Mutating a nanobody against a Synechococcus peptidase

The target, a peptidase from Synechococcus sp. (possibly a single domain of it): MLFFCGRRRVMQVEGYSMWPTLKPKDRVIVRPHNQHSELPAIGAIVVCIHPQQPSRRVIKRLSAVADHQLTILGDCPDASTDSREWGRIPRGHLIGEVVALVTRPLEQGS

The starting binder, a nanobody: QVQLVESGGGLVQPGRSLRLSCAASGYTVIILYMAWYRQAPGKQRELVASIRLGFDSYYADSVKGRFTISRDNGKNTVYLQMNSLKPEDTAVYYCNVGGNEYWGQGTQVTVSS

Folding the sequences together gives this model.
């Protein structure tokens, strides 16, 4: 029986920046990050505070880490505003890592 | 808890192939990161290959071109196709999901004449 500790959160994807890897309304399980945790590996999907709108969160792929800063990119460039526009963002903006998808409607053929 | 069921290990001659598989639980959950590690007697466990949803697979230098990691997202099953096996590939192979969170019991691969 799979049990996630209370340190996991379920979040819902909005927008198309991670398409086709993540689609709108996909539900994801997020492992929270704190300042004492090691950073996720390059290639991990992460949730960060939006660099210009602190009340908003973004889901992107971690592409690089340098000087305590993160480069985060959407998998769908045409639908993503990310580090291509923002540059690198502080590691303190990292909220967590996406570790699983809860459901995918594609199995029904629609 | 996640259940990992590994299979495909065995004793083979050098130059032959084996295919390892590892099935993780949960039809309603697709695991984003899955990996194969190995540990030979007297050595530290090492990452052999890993696969992340929507990202390029990783391979240790010692296995590049010979091993291929792949996955079946519908079953949360990860595979390791091991071609051109060498005695140096002899080890217990472990499936790993969720980083260091969940490990299989290991399957023995022995490559010897």
């Amino acid at each position: 029986m799979l049990f996630f500790c209370g340190r996991r959160r379920v979040m819902q994807v909005e927008g198309y920046s991670m398409w086709p890897t993540l689609k709108p309304k996909d539900r994801v399980i997020v492992r929270p990050h704190n300042q004492h945790s090691e950073l996720p590996a390059i290639g991990a999907i992460v949730v960060c505070i939006h660099p210009q709108q602190p009340s908003r969160r973004v889901i992107k792929r971690l592409s690089a880490v340098a000087d305590h800063q993160l480069t985060i990119l959407g998998d769908c460039p045409d639908a993503s505003t990310d580090s291509r526009e923002w540059g690198r963002i502080p590691r303190g903006h990292l909220i967590g890592e996406v570790v699983a998808l809860v459901t995918r409607p594609l199995e029904q053929g629609s | 808890q996640v259940q990992l069921v590994e299979s495909g290990g065995g004793l083979v001659q050098p130059g032959r192939s084996l295919r390892l598989s590892c099935a993780a639980s949960g039809y309603t959950v697709i695991i984003l990161y899955m990996a194969w590690y190995r540990q030979a007697p007297g050595k530290q466990r090492e990452l052999v290959a890993s696969i992340r949803l929507g990202f390029d697979s990783y391979y240790a230098d010692s296995v590049k071109g010979r091993f291929t990691i792949s996955r079946d997202n519908g079953k949360n099953t990860v595979y390791l196709q091991m071609n051109s096996l060498k005695p140096e590939d002899t080890a217990v192979y472990y499936c790993n999901v969720g980083g260091n969170e969940y490990w299989g019991q290991g399957t023995q691969v022995t490559v010897s004449s």

Residues are numbered sequentially along each chain, not by an antibody scheme. All structures and effects described here were computed, and none came from experiment.

The site centered on a largely hydrophobic target strand running from Glu97 to Val102. The binder's CDR1 lay along it, pairing backbone to backbone with target Val99 and Leu101. CDR2 covered a neighboring patch formed by target Thr21, Ile42, Gly43, Ala44 and Arg61, while CDR3 offered Glu101 to target Arg8 and Arg31. Each candidate was built on the running best and compared with it, beginning with the starting sequence.

1. I30Y + R52V. Binder Ile30 lay against target Leu101 and shared a backbone hydrogen bond with it, while Arg52 rested on target Gly43 and Ala44 and formed a salt bridge with Glu97. Predicted affinity fell sharply. Tyr30 kept the hydrogen bond without the packing, and Val52 hardly reached the target. The pose shifted, pulling binder Leu32 off target Ile45, so the damage probably spread beyond the mutated positions.

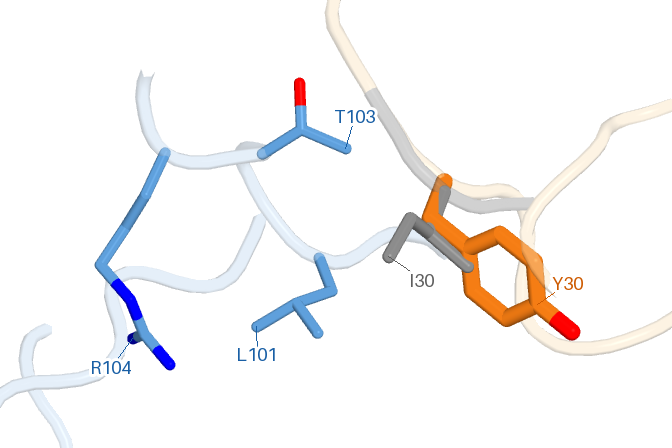
I30Y beside target Leu101, Thr103 and Arg104, with the old side chain gray, the new one orange and target residues blue. Dashes in these pictures mark polar contacts in a single prediction; a bond that most other predictions lack is treated as absent in the text.

2. V29A + I31Q. Binder Val29 sat on target Ala100, and Ile31 only grazed target Val99. The predicted effect was neutral, and the running best stood. Both new residues made just glancing contact, suggesting that neither side chain had been bearing much load.

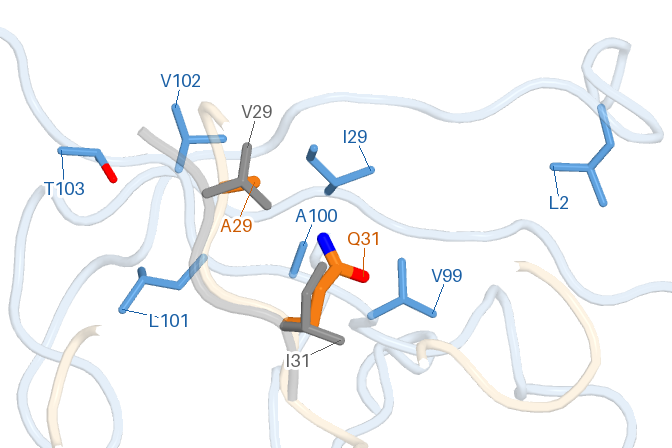
V29A + I31Q with target Ile29 and Val99 through Thr103.

3. T28M + L32Y. Binder Thr28 brushed target Val102 and Thr103. Leu32 nestled among target Ile45 and Val98 through Leu101, with a backbone hydrogen bond to Val99. The result was a large predicted loss. No reliable pose emerged, but a tyrosine ring may be too big for the hydrophobic space that leucine filled.

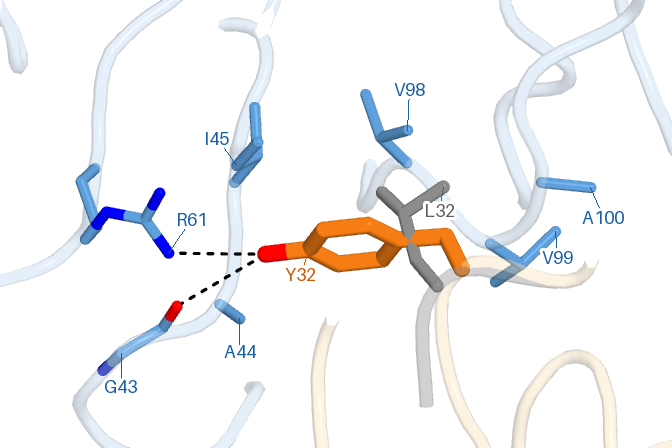
L32Y with target Ile45, Arg61 and Val98 through Ala100.

4. L32P + F55G. Binder Leu32 was changed again, along with Phe55, which covered target Ile42, Gly43 and Arg61. This was computed to be strongly unfavorable, and the binder could not be placed with confidence. Proline lacks the amide hydrogen used in strand pairing, and glycine has no side chain to pack, so either could have been responsible.

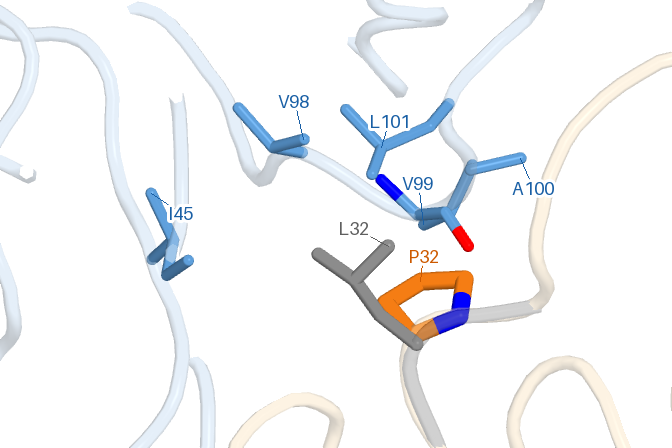
L32P, laid onto the earlier design's pose, with target Ile45 and Val98 through Leu101.

5. V29I + G98F. Binder Val29 touched target Ala100, and the backbone of Gly98 hydrogen-bonded to target Arg31. Predicted affinity held level, so neither mutation was kept. Binder Ile29 added a backbone hydrogen bond to target Thr103, and Phe98 reached target Phe4 and Val99. The contacts do not explain why these additions brought no benefit.

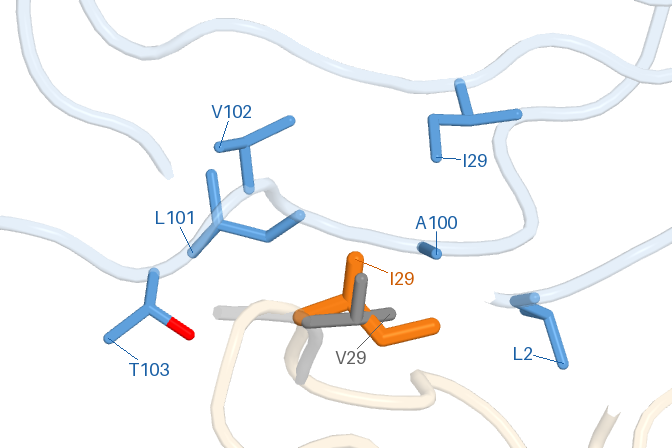
V29I with target Leu2, Ile29 and Ala100 through Thr103.

6. I30K + G54N. Binder Ile30 paired with target Leu101, and Gly54 made a backbone hydrogen bond to target Arg61. The candidate underperformed badly in silico and had no dependable pose. Lysine may suit the hydrophobic strand poorly, or position 54 may need the small size and backbone freedom of glycine.

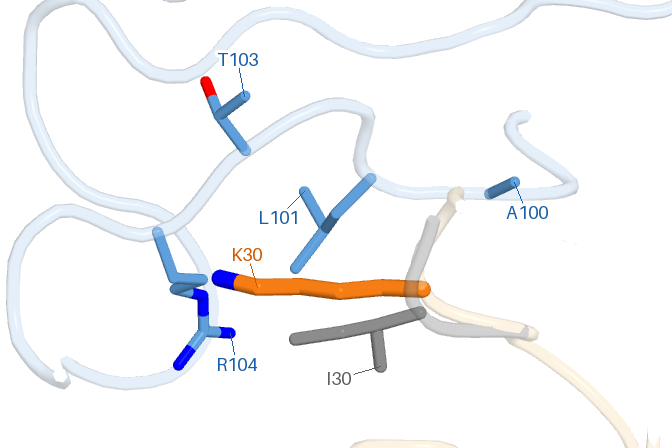
I30K, laid onto the earlier design's pose, with target Ala100, Leu101, Thr103 and Arg104.

7. I30D + L53Q. Besides binder Ile30 on target Leu101, this replaced Leu53, which leaned on target Thr21 and hydrogen-bonded through its backbone to Arg61. The predicted effect was strongly negative. The pose was too uncertain to read, though putting polar groups in place of hydrophobic ones plausibly made the interface costlier to strip of water.

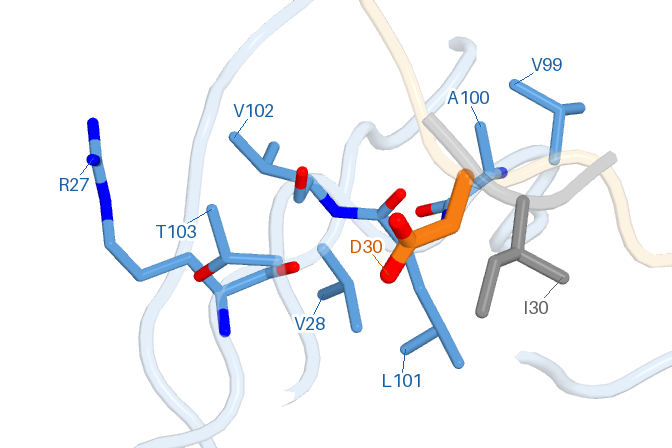
I30D, laid onto the earlier design's pose, with target Arg27, Val28 and Val99 through Thr103.

8. R52N + F55Y. Binder Arg52 bridged to target Glu97, and both it and Phe55 lay over target Gly43. A large predicted loss followed. With no trustworthy model of the complex, the effects of the shorter, neutral asparagine and the added hydroxyl could not be separated.

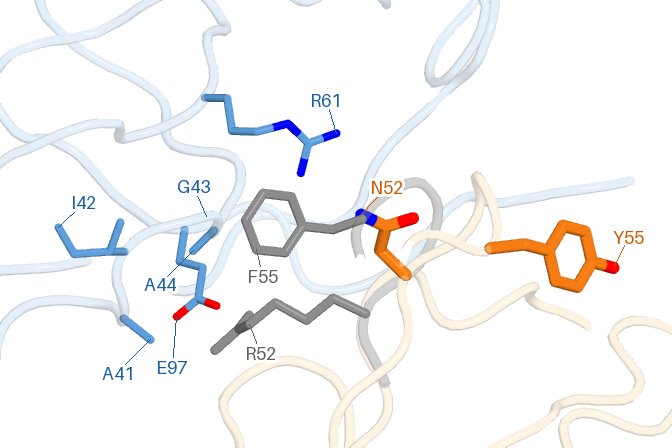
R52N + F55Y with target Ala41 through Ala44, Arg61 and Glu97.

9. T28Y + I31F. Binder Thr28 skimmed target Val102 and Thr103, and Ile31 was only loosely against target Val99. The pair outperformed the starting design in silico and became the running best. Tyr28 paired its backbone with target Thr103 and laid its ring on Pro105, whereas Phe31 made light contact with target Val99 and Ala100. Longer strand pairing was a plausible cause, although neither mutation was tested alone.

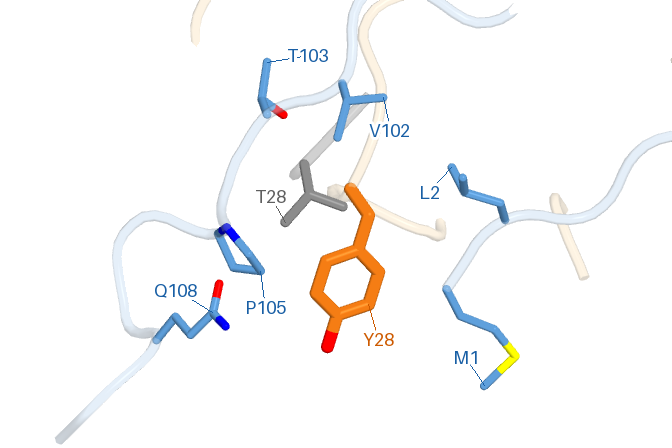
T28Y with target Val102, Thr103, Pro105 and Gln108.

10. F55R + G98Y. Binder Phe55 lay on the target's Arg61 patch, and Gly98 was next to target Arg31. Predicted affinity fell. Arg55 brought its positive charge close to target Arg61, which probably caused repulsion. Tyr98 settled against target Arg31 and Val99, but without glycine's earlier backbone hydrogen bond.

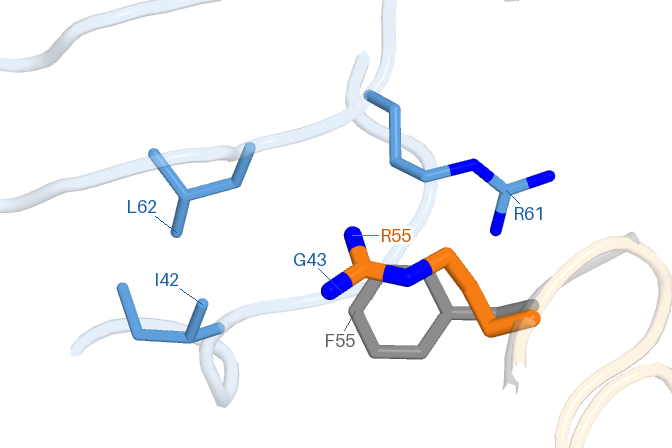
F55R with target Ile42, Gly43, Arg61 and Leu62.

11. L32I + G99S. Binder Leu32 contacted target Ile45 and Val98 through Ala100, while Gly99 scarcely met target Arg31. This gave a predicted gain, and both mutations were carried forward. Ile32 preserved the strand pairing and most of the packing, and Ser99 hydrogen-bonded to target Glu97 and, through its backbone, to Arg31. Those bonds and isoleucine's preference for strands may each have helped. Binder Arg52 lost its salt bridge to target Glu97, which therefore seemed dispensable.

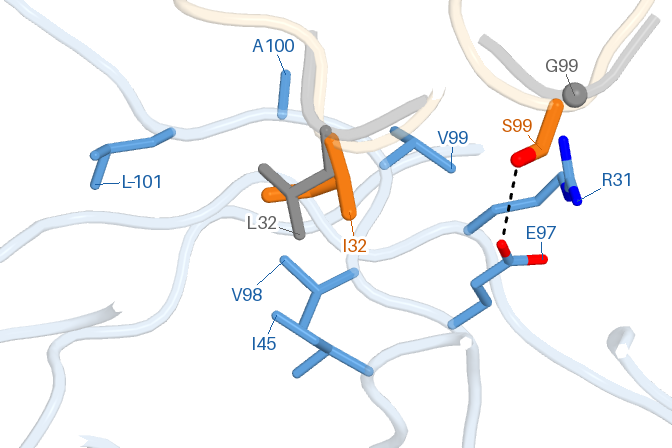
L32I + G99S with target Arg31, Ile45 and Glu97 through Leu101.

12. Y28S + G98A. Binder Tyr28 was backbone-bonded to target Thr103 and rested on Pro105, and Gly98 now just grazed target Arg31 and Val99. There was no clear predicted change, and the running best remained. Ser28 retained the backbone bonds, hinting that they mattered more than the ring. However, Ala98 engaged target Arg31 and Val99 and the Arg52 salt bridge returned, which could have masked a cost.

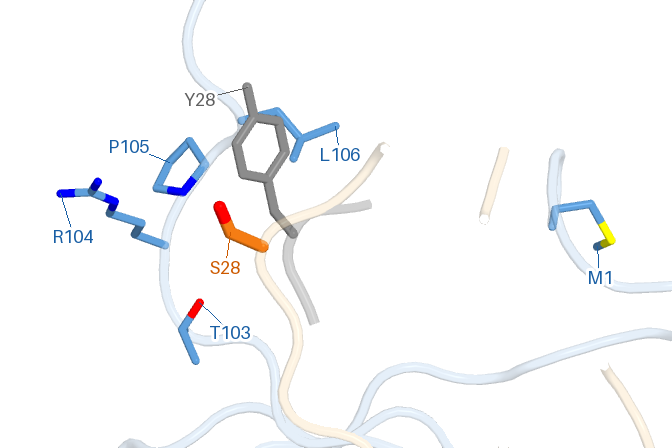
Y28S with target Thr103 through Leu106.

13. F55Y + N100Y. Binder Phe55 lay against target Gly43 and Arg61, and Asn100 was at the fringe of target Arg31. In silico the candidate merely matched the running best and was dropped. Tyr55 made the same contacts as phenylalanine, while Tyr100 hardly met target Ala41. The apparent tolerance of Tyr55 made R52N the likelier source of the loss in candidate 8.

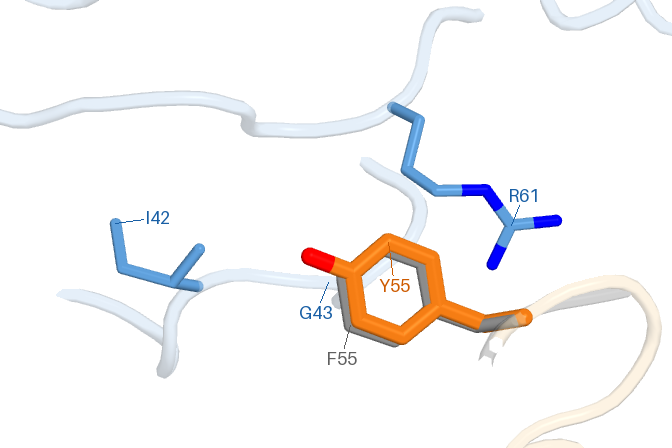
F55Y with target Ile42, Gly43 and Arg61.

14. V29Y + L53T. Binder Val29 sat on target Ala100, and Leu53 engaged target Thr21 and Arg61. The predicted effect was negative. Thr53 reproduced leucine's contacts, but Tyr29 lay against target Phe4 and Ile29 instead of Ala100, and binder Ile30 stopped packing against target Leu101. The bulky ring may have disturbed the seating of CDR1, though the more polar threonine could also have contributed.

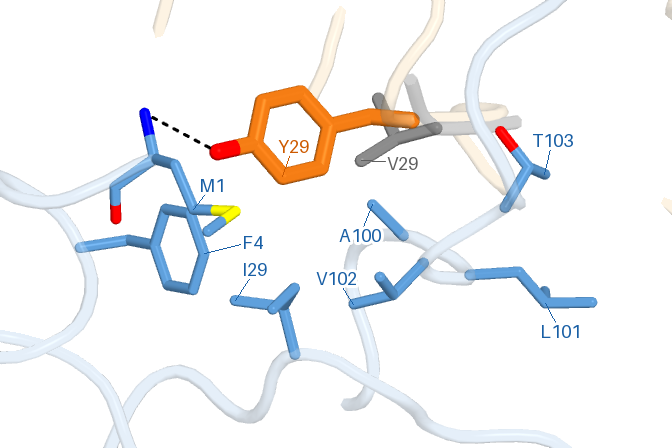
V29Y with target Phe4, Ile29 and Ala100 through Thr103.

15. L53I + F55Y. Binder Leu53 touched target Thr21 and Arg61, and Phe55 touched target Gly43 and Arg61. Predicted affinity was essentially unchanged, so neither mutation was adopted. Both conservative replacements kept those contacts. Binder Ile30 again let go of target Leu101 while CDR1 picked up target Phe3 and Phe4, suggesting that the Leu101 packing could be traded away.

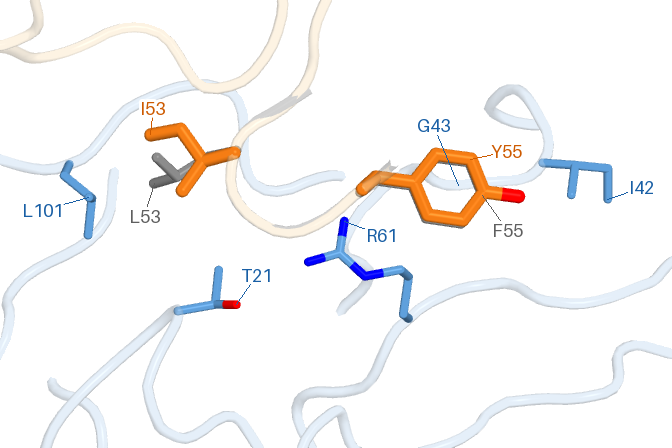
L53I + F55Y with target Thr21, Ile42, Gly43, Arg61 and Leu101.

16. I30F + R52T. Binder Ile30 lay across target Leu101 and Thr103, and Arg52 rested on target Gly43. The combination was computed to be highly unfavorable. Phe30 held on to target Leu101 but not Thr103, Thr52 only brushed the surface, and binder Val29 left target Ala100. As in candidate 1, an aromatic residue at 30 together with a short branched one at 52 seemed to unsettle the fit.

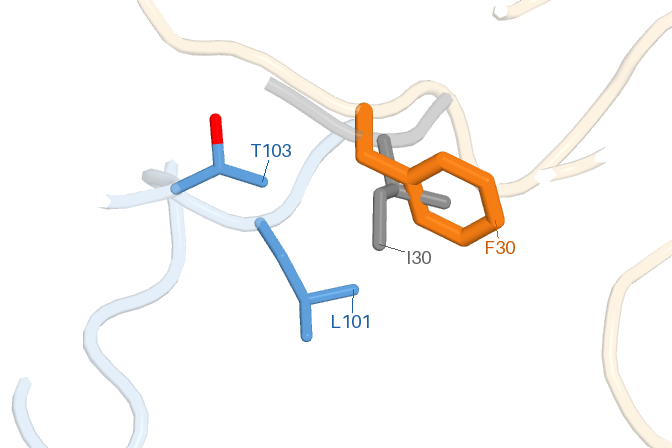
I30F with target Leu101 and Thr103.

17. F31D + G54F. Binder Phe31 now sat on target Ala100, and Gly54 lay lightly against target Thr21, Arg61 and Asp75. Predicted affinity dropped steeply, and no credible pose was found. A ring at 54 may have had no room, and aspartate would have set a charge beside the hydrophobic strand.

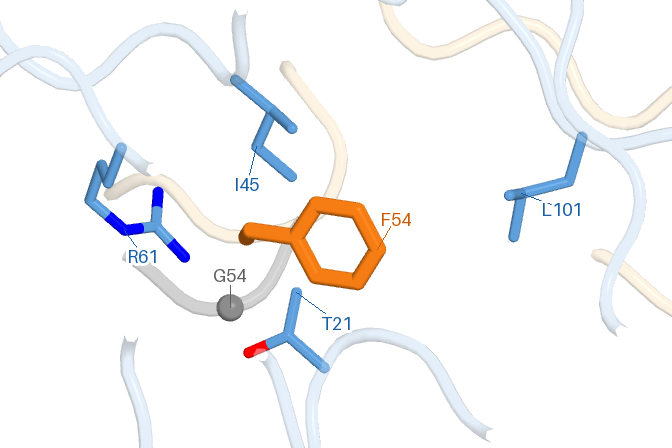
G54F with target Thr21, Ile45, Arg61 and Leu101.

18. I30R + R52E. Binder Ile30 covered target Leu101 and Thr103, with Arg52 against target Gly43. The outcome was a large predicted loss, with the binder's placement unresolved. Arginine would have put a charge on the hydrophobic strand, and glutamate might have been repelled by target Glu97.

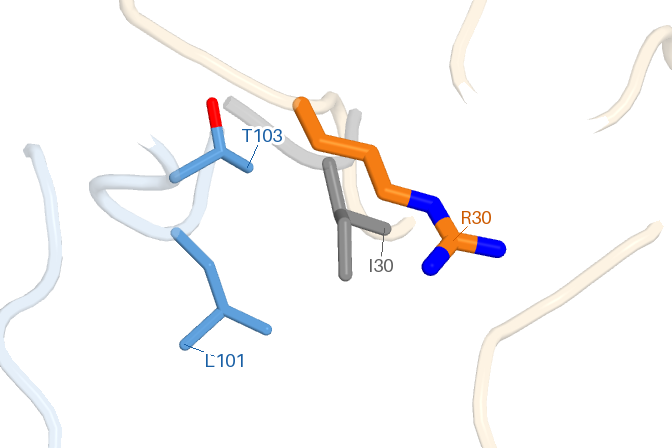
I30R with target Leu101 and Thr103.

19. R52P + F55I. Binder Arg52 and Phe55 both touched target Gly43, and Phe55 also lay on Arg61. Predicted affinity rose, making this the running best. Pro52 kept the contact with target Gly43 that valine and threonine had nearly lost, and Ile55 stayed on Arg61. Binder Tyr33 and Ser99 newly engaged target Ala41, and Ile32 regained Ala100, although Ile30 released Leu101's side chain. A stiffer, more compact CDR2 may have let the binder settle closer.

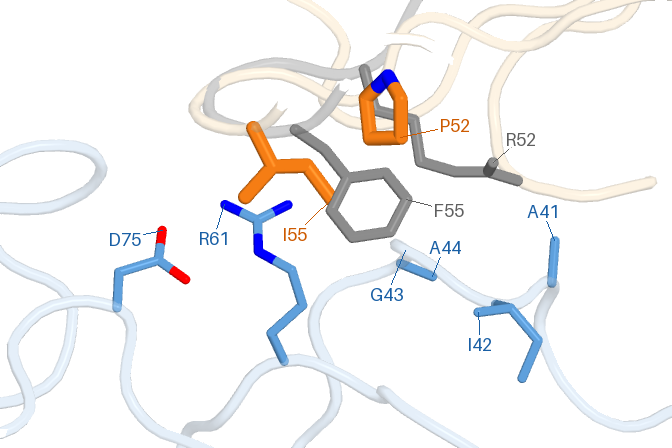
R52P + F55I with target Ala41 through Ala44, Arg61 and Asp75.

The best design overall carried T28Y + I31F + L32I + R52P + F55I + G99S. It had a confidently modelled interface and showed a large predicted gain over the start.

Its sequence: QVQLVESGGGLVQPGRSLRLSCAASGYYVIFIYMAWYRQAPGKQRELVASIPLGIDSYYADSVKGRFTISRDNGKNTVYLQMNSLKPEDTAVYYCNVGSNEYWGQGTQVTVSS

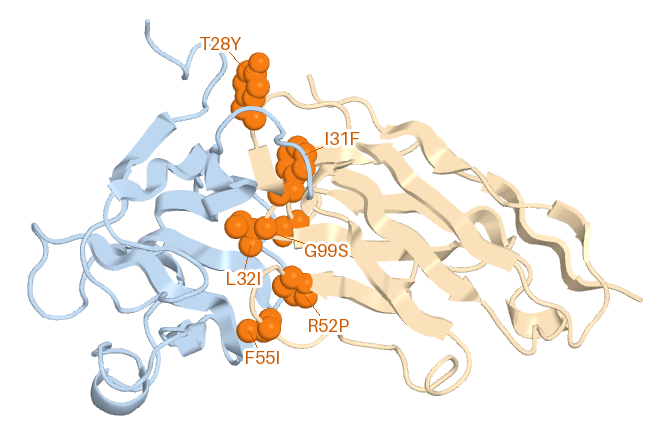
The whole final complex, with the target pale blue, the binder pale orange and the side chains that differ from the start as orange spheres.

The predictions favored, above all, a CDR1 that pairs with the target's strand, with backbone bonds from binder positions 28, 30 and 32 to target Thr103, Leu101 and Val99. Position 32 suited a branched aliphatic side chain against target Ile45 and Val98, rather than tyrosine or proline. Position 30 was best left as isoleucine, since every aromatic or charged replacement came with a large predicted loss. Positions 28 and 31 were more forgiving, and 29 accepted small or aliphatic residues better than tyrosine.

In CDR2, the predictions favored proline at 52 over target Gly43, leucine or isoleucine at 53 on target Thr21, glycine at 54, and an uncharged, hydrophobic side chain at 55 against target Arg61. In CDR3, they favored serine at 99, bonding to target Arg31, Ala41 and Glu97, alongside Glu101, which was never varied and stayed salt-bridged to target Arg8 and Arg31. Because mutations came in pairs, each preference is an inference. The features most worth avoiding appeared to be charge along the hydrophobic strand, bulk at 32 or 54, short polar or beta-branched residues at 52, and positive charge beside target Arg61.